A binder for this site on the DUF86 domain-containing protein from Candidatus Brocadiales faces a mixed chemical problem. The surface is largely helical, with aromatic and aliphatic side chains lying among charged ones, so an antibody Fv must cover nonpolar patches without stranding a charge away from water. All structures here are computed, and every effect on binding is a prediction drawn from them, not a measurement.

Target: MSRLRDKKDVLLESFKNDLDLQDIVLRNLQLAIQGCIDIGSHVISDEGWGIVGSLNEIFYLLQTKGVIKGGLAERMVSMVGFRNVLVHEYEDINLDIVYNIVHSHLKDIDEYLLAVVGYFKLE

Starting Fv: VH: EVQLVQSGGGLVKPGGSLRLSCAASGITFSDFAVSWVRQAPGKGLEWVSVILPNGVTYYADSVKGRFTISRDNSKNTLYLQMNSLRAEDTAVYYCARLARGIIISPEDYYWGQGTLVTVSS VL: DIQMTQSPSSLSASVGDRVTITCRASQSVGSDLNWYQQKPGKAPKLLIYAADNLASGVPSRFSGSGSETEFTLTISSLHPDDFATYYCQQYDDFPWVTFGQGTKVEIK

This is the structural model for those sequences.
Amino acid sequence: MSRLRDKKDVLLESFKNDLDLQDIVLRNLQLAIQGCIDIGSHVISDEGWGIVGSLNEIFYLLQTKGVIKGGLAERMVSMVGFRNVLVHEYEDINLDIVYNIVHSHLKDIDEYLLAVVGYFKLE
Amino acid sequence: EVQLVQSGGGLVKPGGSLRLSCAASGITFSDFAVSWVRQAPGKGLEWVSVILPNGVTYYADSVKGRFTISRDNSKNTLYLQMNSLRAEDTAVYYCARLARGIIISPEDYYWGQGTLVTVSS
Amino acid sequence: DIQMTQSPSSLSASVGDRVTITCRASQSVGSDLNWYQQKPGKAPKLLIYAADNLASGVPSRFSGSGSETEFTLTISSLHPDDFATYYCQQYDDFPWVTFGQGTKVEIK
Repeated sequence: MSRLRDKKDVLLESFKNDLDLQDIVLRNLQLAIQGCIDIGSHVISDEGWGIVGSLNEIFYLLQTKGVIKGGLAERMVSMVGFRNVLVHEYEDINLDIVYNIVHSHLKDIDEYLLAVVGYFKLE
Repeated sequence: EVQLVQSGGGLVKPGGSLRLSCAASGITFSDFAVSWVRQAPGKGLEWVSVILPNGVTYYADSVKGRFTISRDNSKNTLYLQMNSLRAEDTAVYYCARLARGIIISPEDYYWGQGTLVTVSS
Repeated sequence: DIQMTQSPSSLSASVGDRVTITCRASQSVGSDLNWYQQKPGKAPKLLIYAADNLASGVPSRFSGSGSETEFTLTISSLHPDDFATYYCQQYDDFPWVTFGQGTKVEIK
């Protein structure tokens, strides 16, 4: 996450012309999103809330159980969609959207992690 | 390319029933929350119902108990079974994946073309 | 339910005018708000998502702002193609979704 935040100040045109910066950003986004998926899977397993049939179902189940708010669940499902493009269709990446995620939506990952931590705190 | 083809509308008398269909290609309905939204003539948009990937359903109070949303995954088709129809149910009905969160491409949200349901004596 | 109230309900404007439409939520929706444009006989078209993000293919004269309970859609210089009805939509309490009542923008 901190490496992604360091890249927030780069202008869109500079980002589009810097292949090394693009690769750093995309790799770190993929890892961060995968981490969110893995955390969600572990929570569901540890709580015994059943078996999910898809990655998107993880976030809807967490919402249904009150771990995260419904709006956040939708935002995380969108992140899974982006992660799937990173894994399977790298050449189809829209750099404008990547730029927007870095500048406007990294907070969604932070909000998710805080919600999970907050749900399981005993205080 | 995402395509949604809606069917099943028409004229029906009060108390009657209709089933609306929304067949999709280019996306898999069972991966996402998908909704029905309606619009009465000259009026605004009204959310009607949603079905989640795990099959859980939710309804607006105005249709609860009368309408049933369902999905046939083998046909990639969304349905709305409408029973005990009333005049106020007259509207254009859209199937939709409503826009939210991050939009990666135009295919991340979509609306069908709309199907008119008229409930009249 | 979260109530979404748009103002004004309608307005008349000339090509080139700056147009501002507001949407107020009965409780905080964070940034979980979208704006749609709808022309007669057509399905709604997304303009703005997550309060202030321009959808692909939407002209830069459209912009969104606001958070929590108050949101604004702005058209900086109205074009003939912009005469339509505009809706806000929240999804913060998903699975519940609420639309504003709509704002009709007409030729003056």

Numbering is sequential along each chain. Binder residues are labelled heavy or light, and all others belong to the target. Each mutant is compared with the baseline, the best design so far.

## Mutant 1

We combine heavy Phe32Tyr, heavy Leu52Tyr and light Val97Ile. Heavy Phe32 grazes Asn56 and Val77, heavy Leu52 grazes Tyr60, and light Val97 has no stable contact. All told, predicted binding is about the same, so the baseline stays.

Heavy Tyr32 rests on Val77, while heavy Tyr52 meets Tyr60, Gln63 and Thr64 and hydrogen-bonds to Gln63. Light Ile97 remains uninvolved. Heavy Arg97 gains a salt bridge to Glu74, and light Phe94 trades its packing against Tyr60 and Glu74 for a backbone hydrogen bond to Gln63. Gains and losses may cancel.

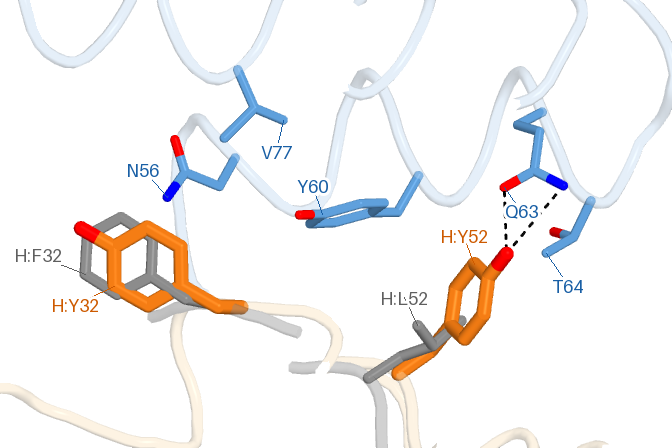
Heavy Leu52Tyr and Phe32Tyr with Asn56, Tyr60, Gln63, Thr64 and Val77, showing old side chains in gray, new ones in orange and target residues in blue. Dashes in these pictures mark polar contacts in a single prediction; the text counts only contacts that most of the models share.

## Mutant 2

Light Ser31Trp enlarges a CDR-L1 residue that only brushes Lys107. The change seems to hurt predicted binding, and we drop it. No reliable pose emerges, so contacts cannot tell us why.

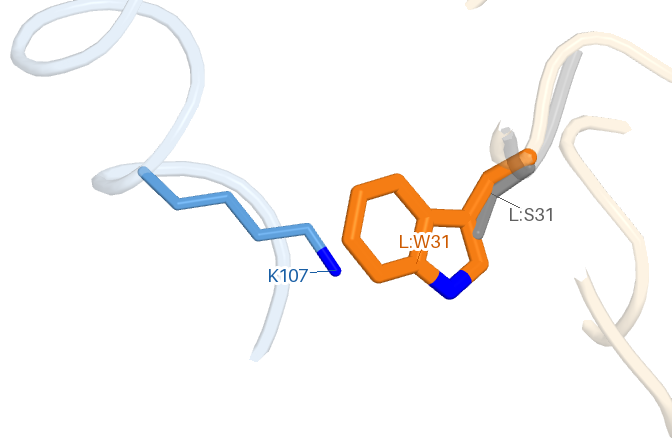
Light Ser31Trp with Lys107.

## Mutant 3

Heavy Ile104Arg replaces a CDR-H3 side chain lying against Gly81 and Phe82. Our model estimates far weaker binding, and the baseline stands. The complex cannot be placed with confidence, but a charged guanidinium group is probably a poor partner for this nonpolar patch.

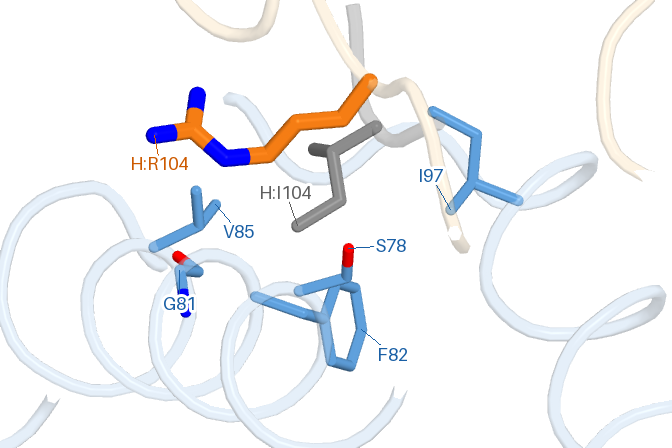
Heavy Ile104Arg with Ser78, Gly81, Phe82, Val85 and Ile97.

## Mutant 4

Heavy Ile104Val shortens that same neighbor of Gly81 and Phe82 by one carbon. This mutant is predicted to bind about as strongly as the baseline and is not adopted. Valine sits against Phe82 and Val85, suggesting that a smaller hydrocarbon covers the patch adequately.

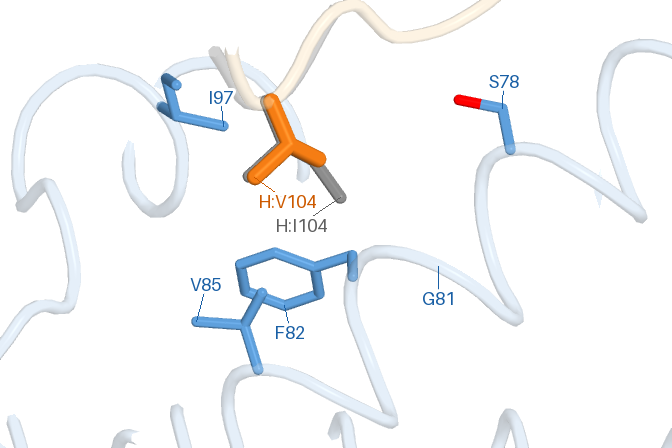
Heavy Ile104Val with Ser78, Gly81, Phe82, Val85 and Ile97.

## Mutant 5

Heavy Ala33Tyr, Tyr58Phe and Arg100Phe arrive together. Heavy Ala33 touches Tyr60, heavy Tyr58 has no lasting contact, and heavy Arg100 lies against Glu74 and forms a salt bridge with it. The mutant is expected to bind much less tightly, and we discard it.

Its pose is uncertain. The new rings at heavy 33 and 100 may crowd the interface, but no single substitution can be blamed.

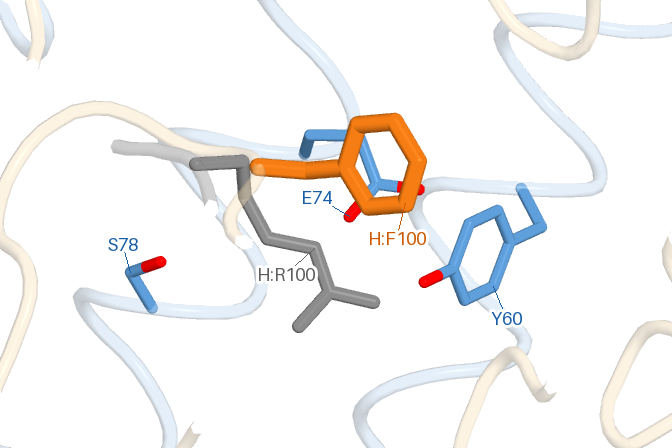
Heavy Arg100Phe, laid onto the earlier design's pose, with Tyr60, Glu74 and Ser78.

## Mutant 6

Light Asp92Arg reverses the charge of a CDR-L3 residue that forms a salt bridge with Lys69 and a backbone-to-backbone hydrogen bond with Gly71. Overall, computed binding is weaker, so the aspartate stays. There is no dependable pose, though exchanging attraction to Lys69 for repulsion is a likely cause.

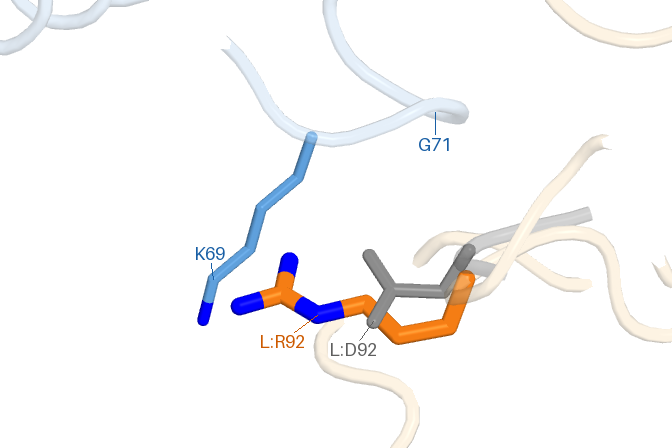
Light Asp92Arg with Lys69 and Gly71.

## Mutant 7

Heavy Gly101Asp adds a side chain where CDR-H3 skims Arg75 and Ser78. This appears to hurt badly in the prediction, and we keep glycine. The model finds no convincing arrangement. Despite the nearby arginine, there may be no room for a carboxylate, or the loop may need backbone angles that glycine adopts most easily.

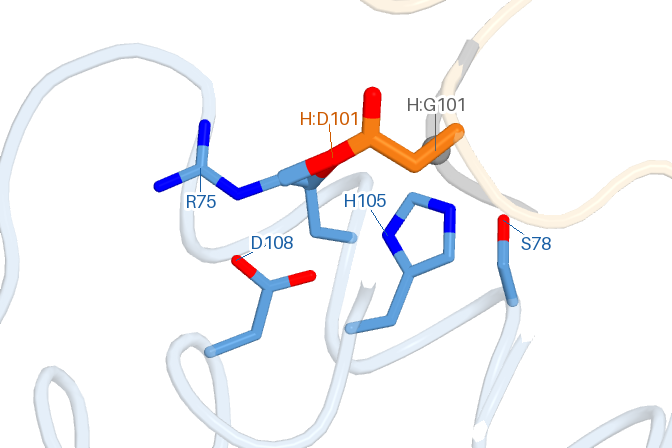
Heavy Gly101Asp with Arg75, Ser78, His105 and Asp108.

## Mutant 8

Heavy Ile102Glu alters a residue nestled against Ser78, Met79, Ile101 and His105, with its backbone hydrogen-bonded to Ser78. The model estimates diminished binding, and the substitution is dropped. No pose is trustworthy, but burying a carboxylate beside methionine and isoleucine would mean shedding water for little return.

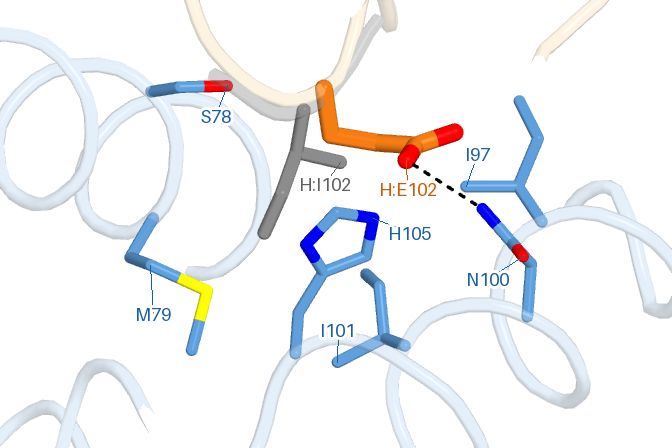
Heavy Ile102Glu with Ser78, Met79, Ile97, Asn100, Ile101 and His105.

## Mutant 9

Heavy Ile102Pro puts a ring at the same position, where isoleucine meets Ser78, Met79, Ile101 and His105. We find weaker predicted binding and retain isoleucine.

Again the pose is unresolved. Proline is nonpolar, but it reaches less far, restricts the backbone and lacks an amide hydrogen, which could matter for the bond to Ser78. Together with the glutamate, it suggests that this position needs both nonpolar character and a suitable shape.

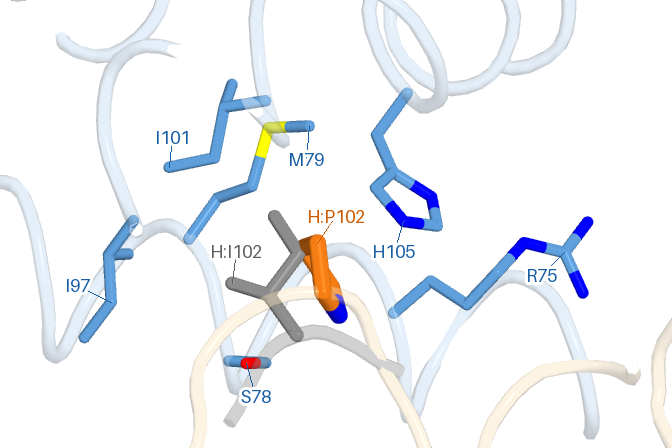
Heavy Ile102Pro with Arg75, Ser78, Met79, Ile97, Ile101 and His105.

## Mutant 10

Heavy Ile104Met offers a longer, flexible chain where isoleucine meets Gly81 and Phe82. It is modelled to bind about as tightly as the baseline, which stays in place. Methionine touches Phe82 and Val85 and reaches Ile97. With isoleucine, valine and methionine comparable and arginine much poorer, hydrophobicity seems to matter more here than exact shape.

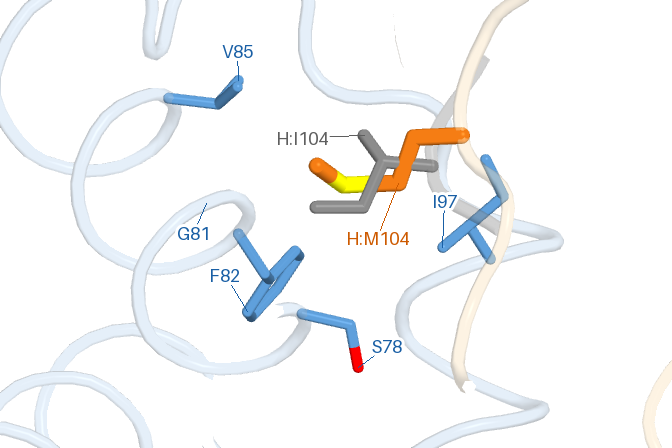
Heavy Ile104Met with Ser78, Gly81, Phe82, Val85 and Ile97.

## Mutant 11

Heavy Arg100Ala cuts back the side chain that lies along Glu74 and pairs with its charge. On balance, predicted binding is stronger, and this becomes the baseline.

Alanine still touches Glu74, without the salt bridge. Light Asp32 now packs against Arg75, while heavy Ile104 leaves Gly81. A salt bridge must repay the cost of desolvating and immobilizing its partners, and this one may not. A small residue may also let the loops settle better, consistent with the poor showing of the mutant carrying phenylalanine here.

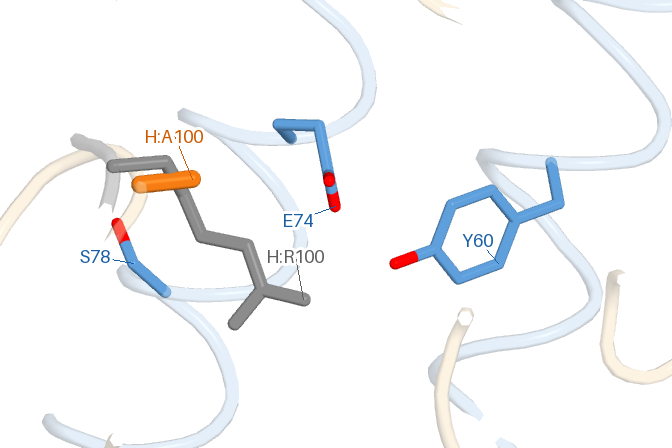
Heavy Arg100Ala with Tyr60, Glu74 and Ser78.

## Mutant 12

Next we combine heavy Leu52Tyr, heavy Val56Lys and light Ser31Trp. In this baseline, heavy Leu52 rests on Tyr60, and the other two have no persistent contact. The combination seems to help predicted binding, and all three are carried forward.

Heavy Tyr52 spreads over Tyr60, Gln63 and Thr64, hydrogen-bonding to Gln63. Heavy Lys56 just reaches Thr64, and light Trp31 lies against Lys107, whose long side chain can suit an aromatic face. Elsewhere, heavy Phe32 settles on Val77, the heavy Ala33 backbone bonds to Tyr60, and light Asp92 regains its salt bridge to Lys69, while light Phe94 leaves Tyr60.

We cannot divide the credit. The tyrosine belonged to a neutral combination earlier, and the tryptophan alone was unfavorable, so their value may depend on context.

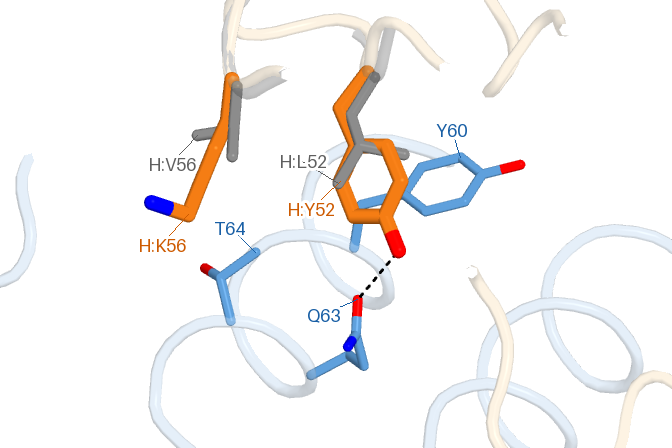
Heavy Leu52Tyr and Val56Lys with Tyr60, Gln63 and Thr64.

## Mutant 13

Light Trp96Arg changes a CDR-L3 residue with no sustained target contact. The model estimates improved binding, and we take this as the baseline.

Arginine does not engage the target either, while heavy Tyr52 loses touch with Thr64 and heavy Ile104 with Ile97. The contacts do not explain the gain, which may arise indirectly through loop shape or chain pairing.

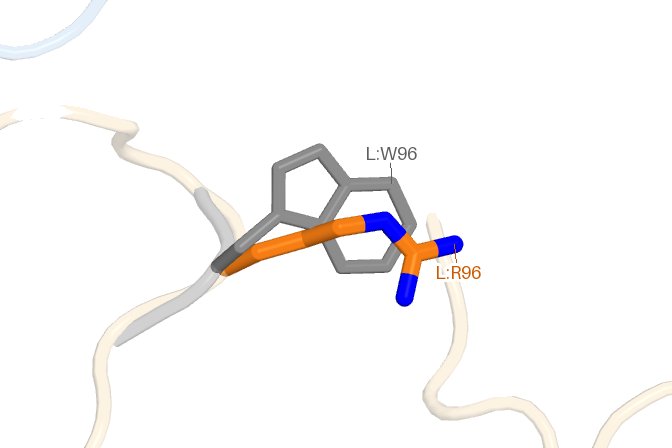
Light Trp96Arg, with no target residue close enough to draw.

## Mutant 14

Light Asn53Gln, Asp92Trp and Phe94His come together. Light Asn53 hydrogen-bonds to Asn100, light Asp92 engages Lys69 and Gly71, and light Phe94 covers Gly70 and Glu74. This mutant is predicted to bind more weakly than the baseline and is set aside.

Light Gln53 bonds to Ser104 instead. Light Trp92 keeps the backbone bond to Gly71 but can only pack against Lys69. Light His94 still covers Gly70 and Glu74 and adds a backbone bond to Gln63. Losing the charge pair could contribute, as with arginine at light 92, but the effects are not separated.

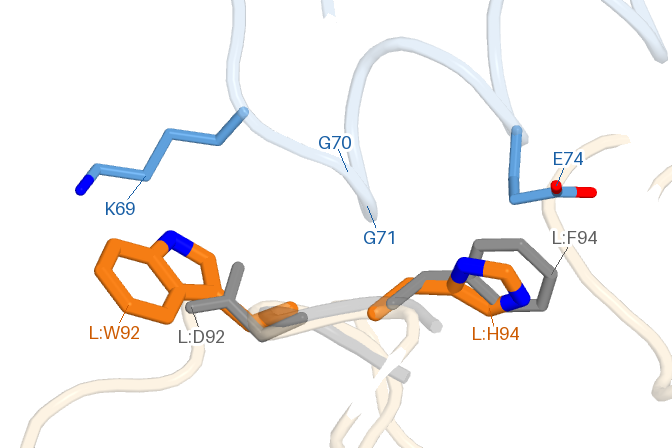
Light Phe94His and Asp92Trp with Lys69, Gly70, Gly71 and Glu74.

## Mutant 15

Light Phe94Arg replaces the ring lying over Gly70 and Glu74. Expected binding is far less tight, and phenylalanine stays.

Arginine keeps those contacts and adds a salt bridge to Glu74, while light Asp32 stops packing against Arg75. A flat, nonpolar ring probably suits the surface exposed at Gly70 better than a flexible cation. As at heavy 100, pairing with Glu74 does not ensure a gain.

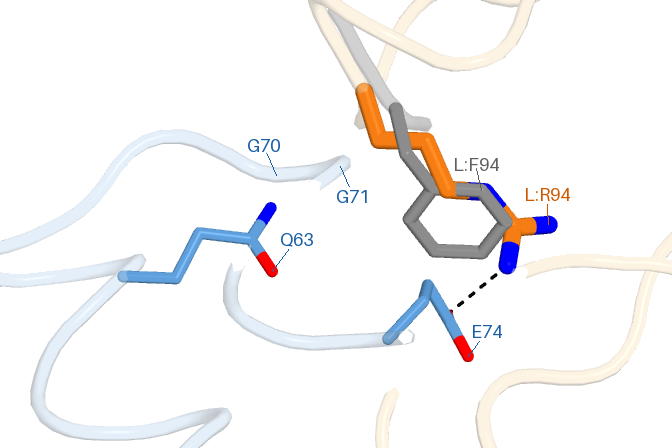
Light Phe94Arg with Gln63, Gly70, Gly71 and Glu74.

## The resulting design

Mutant 13 is the best overall, carrying heavy Leu52Tyr, Val56Lys and Arg100Ala with light Ser31Trp and Trp96Arg. Its modelled interface is confident, and its predicted binding is far better than at the start.

Final Fv: VH: EVQLVQSGGGLVKPGGSLRLSCAASGITFSDFAVSWVRQAPGKGLEWVSVIYPNGKTYYADSVKGRFTISRDNSKNTLYLQMNSLRAEDTAVYYCARLAAGIIISPEDYYWGQGTLVTVSS VL: DIQMTQSPSSLSASVGDRVTITCRASQSVGWDLNWYQQKPGKAPKLLIYAADNLASGVPSRFSGSGSETEFTLTISSLHPDDFATYYCQQYDDFPRVTFGQGTKVEIK

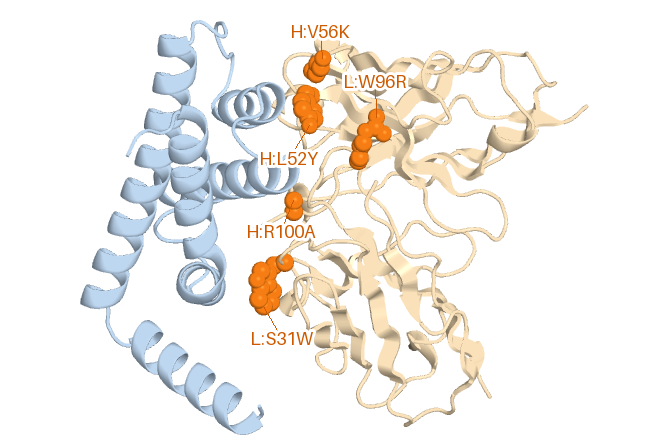
The whole final complex, with the target in pale blue, the binder in pale orange and side chains that differ from the start as orange spheres.

## What this target wants

The predictions favor a CDR-H3 with small residues followed by nonpolar ones: alanine at heavy 100, glycine at heavy 101, isoleucine at heavy 102 against Met79, Ile101 and His105, and isoleucine, valine or methionine at heavy 104 against Phe82 and Val85.

On the light chain, they favor phenylalanine at 94 over Gly70 and Glu74, and aspartate at 92 facing Lys69. Light Asp32 pairs with Arg75, though it is never varied. Heavy Tyr52 at Tyr60 and Gln63 and light Trp31 at Lys107 are supported only as part of a combination, while light Arg96 helps without a direct contact.

The predictions argue against charge on the nonpolar patches, aspartate at heavy 101, proline at heavy 102, a cation facing Lys69, and arginine at heavy 100 or light 94, even when it forms a salt bridge with Glu74.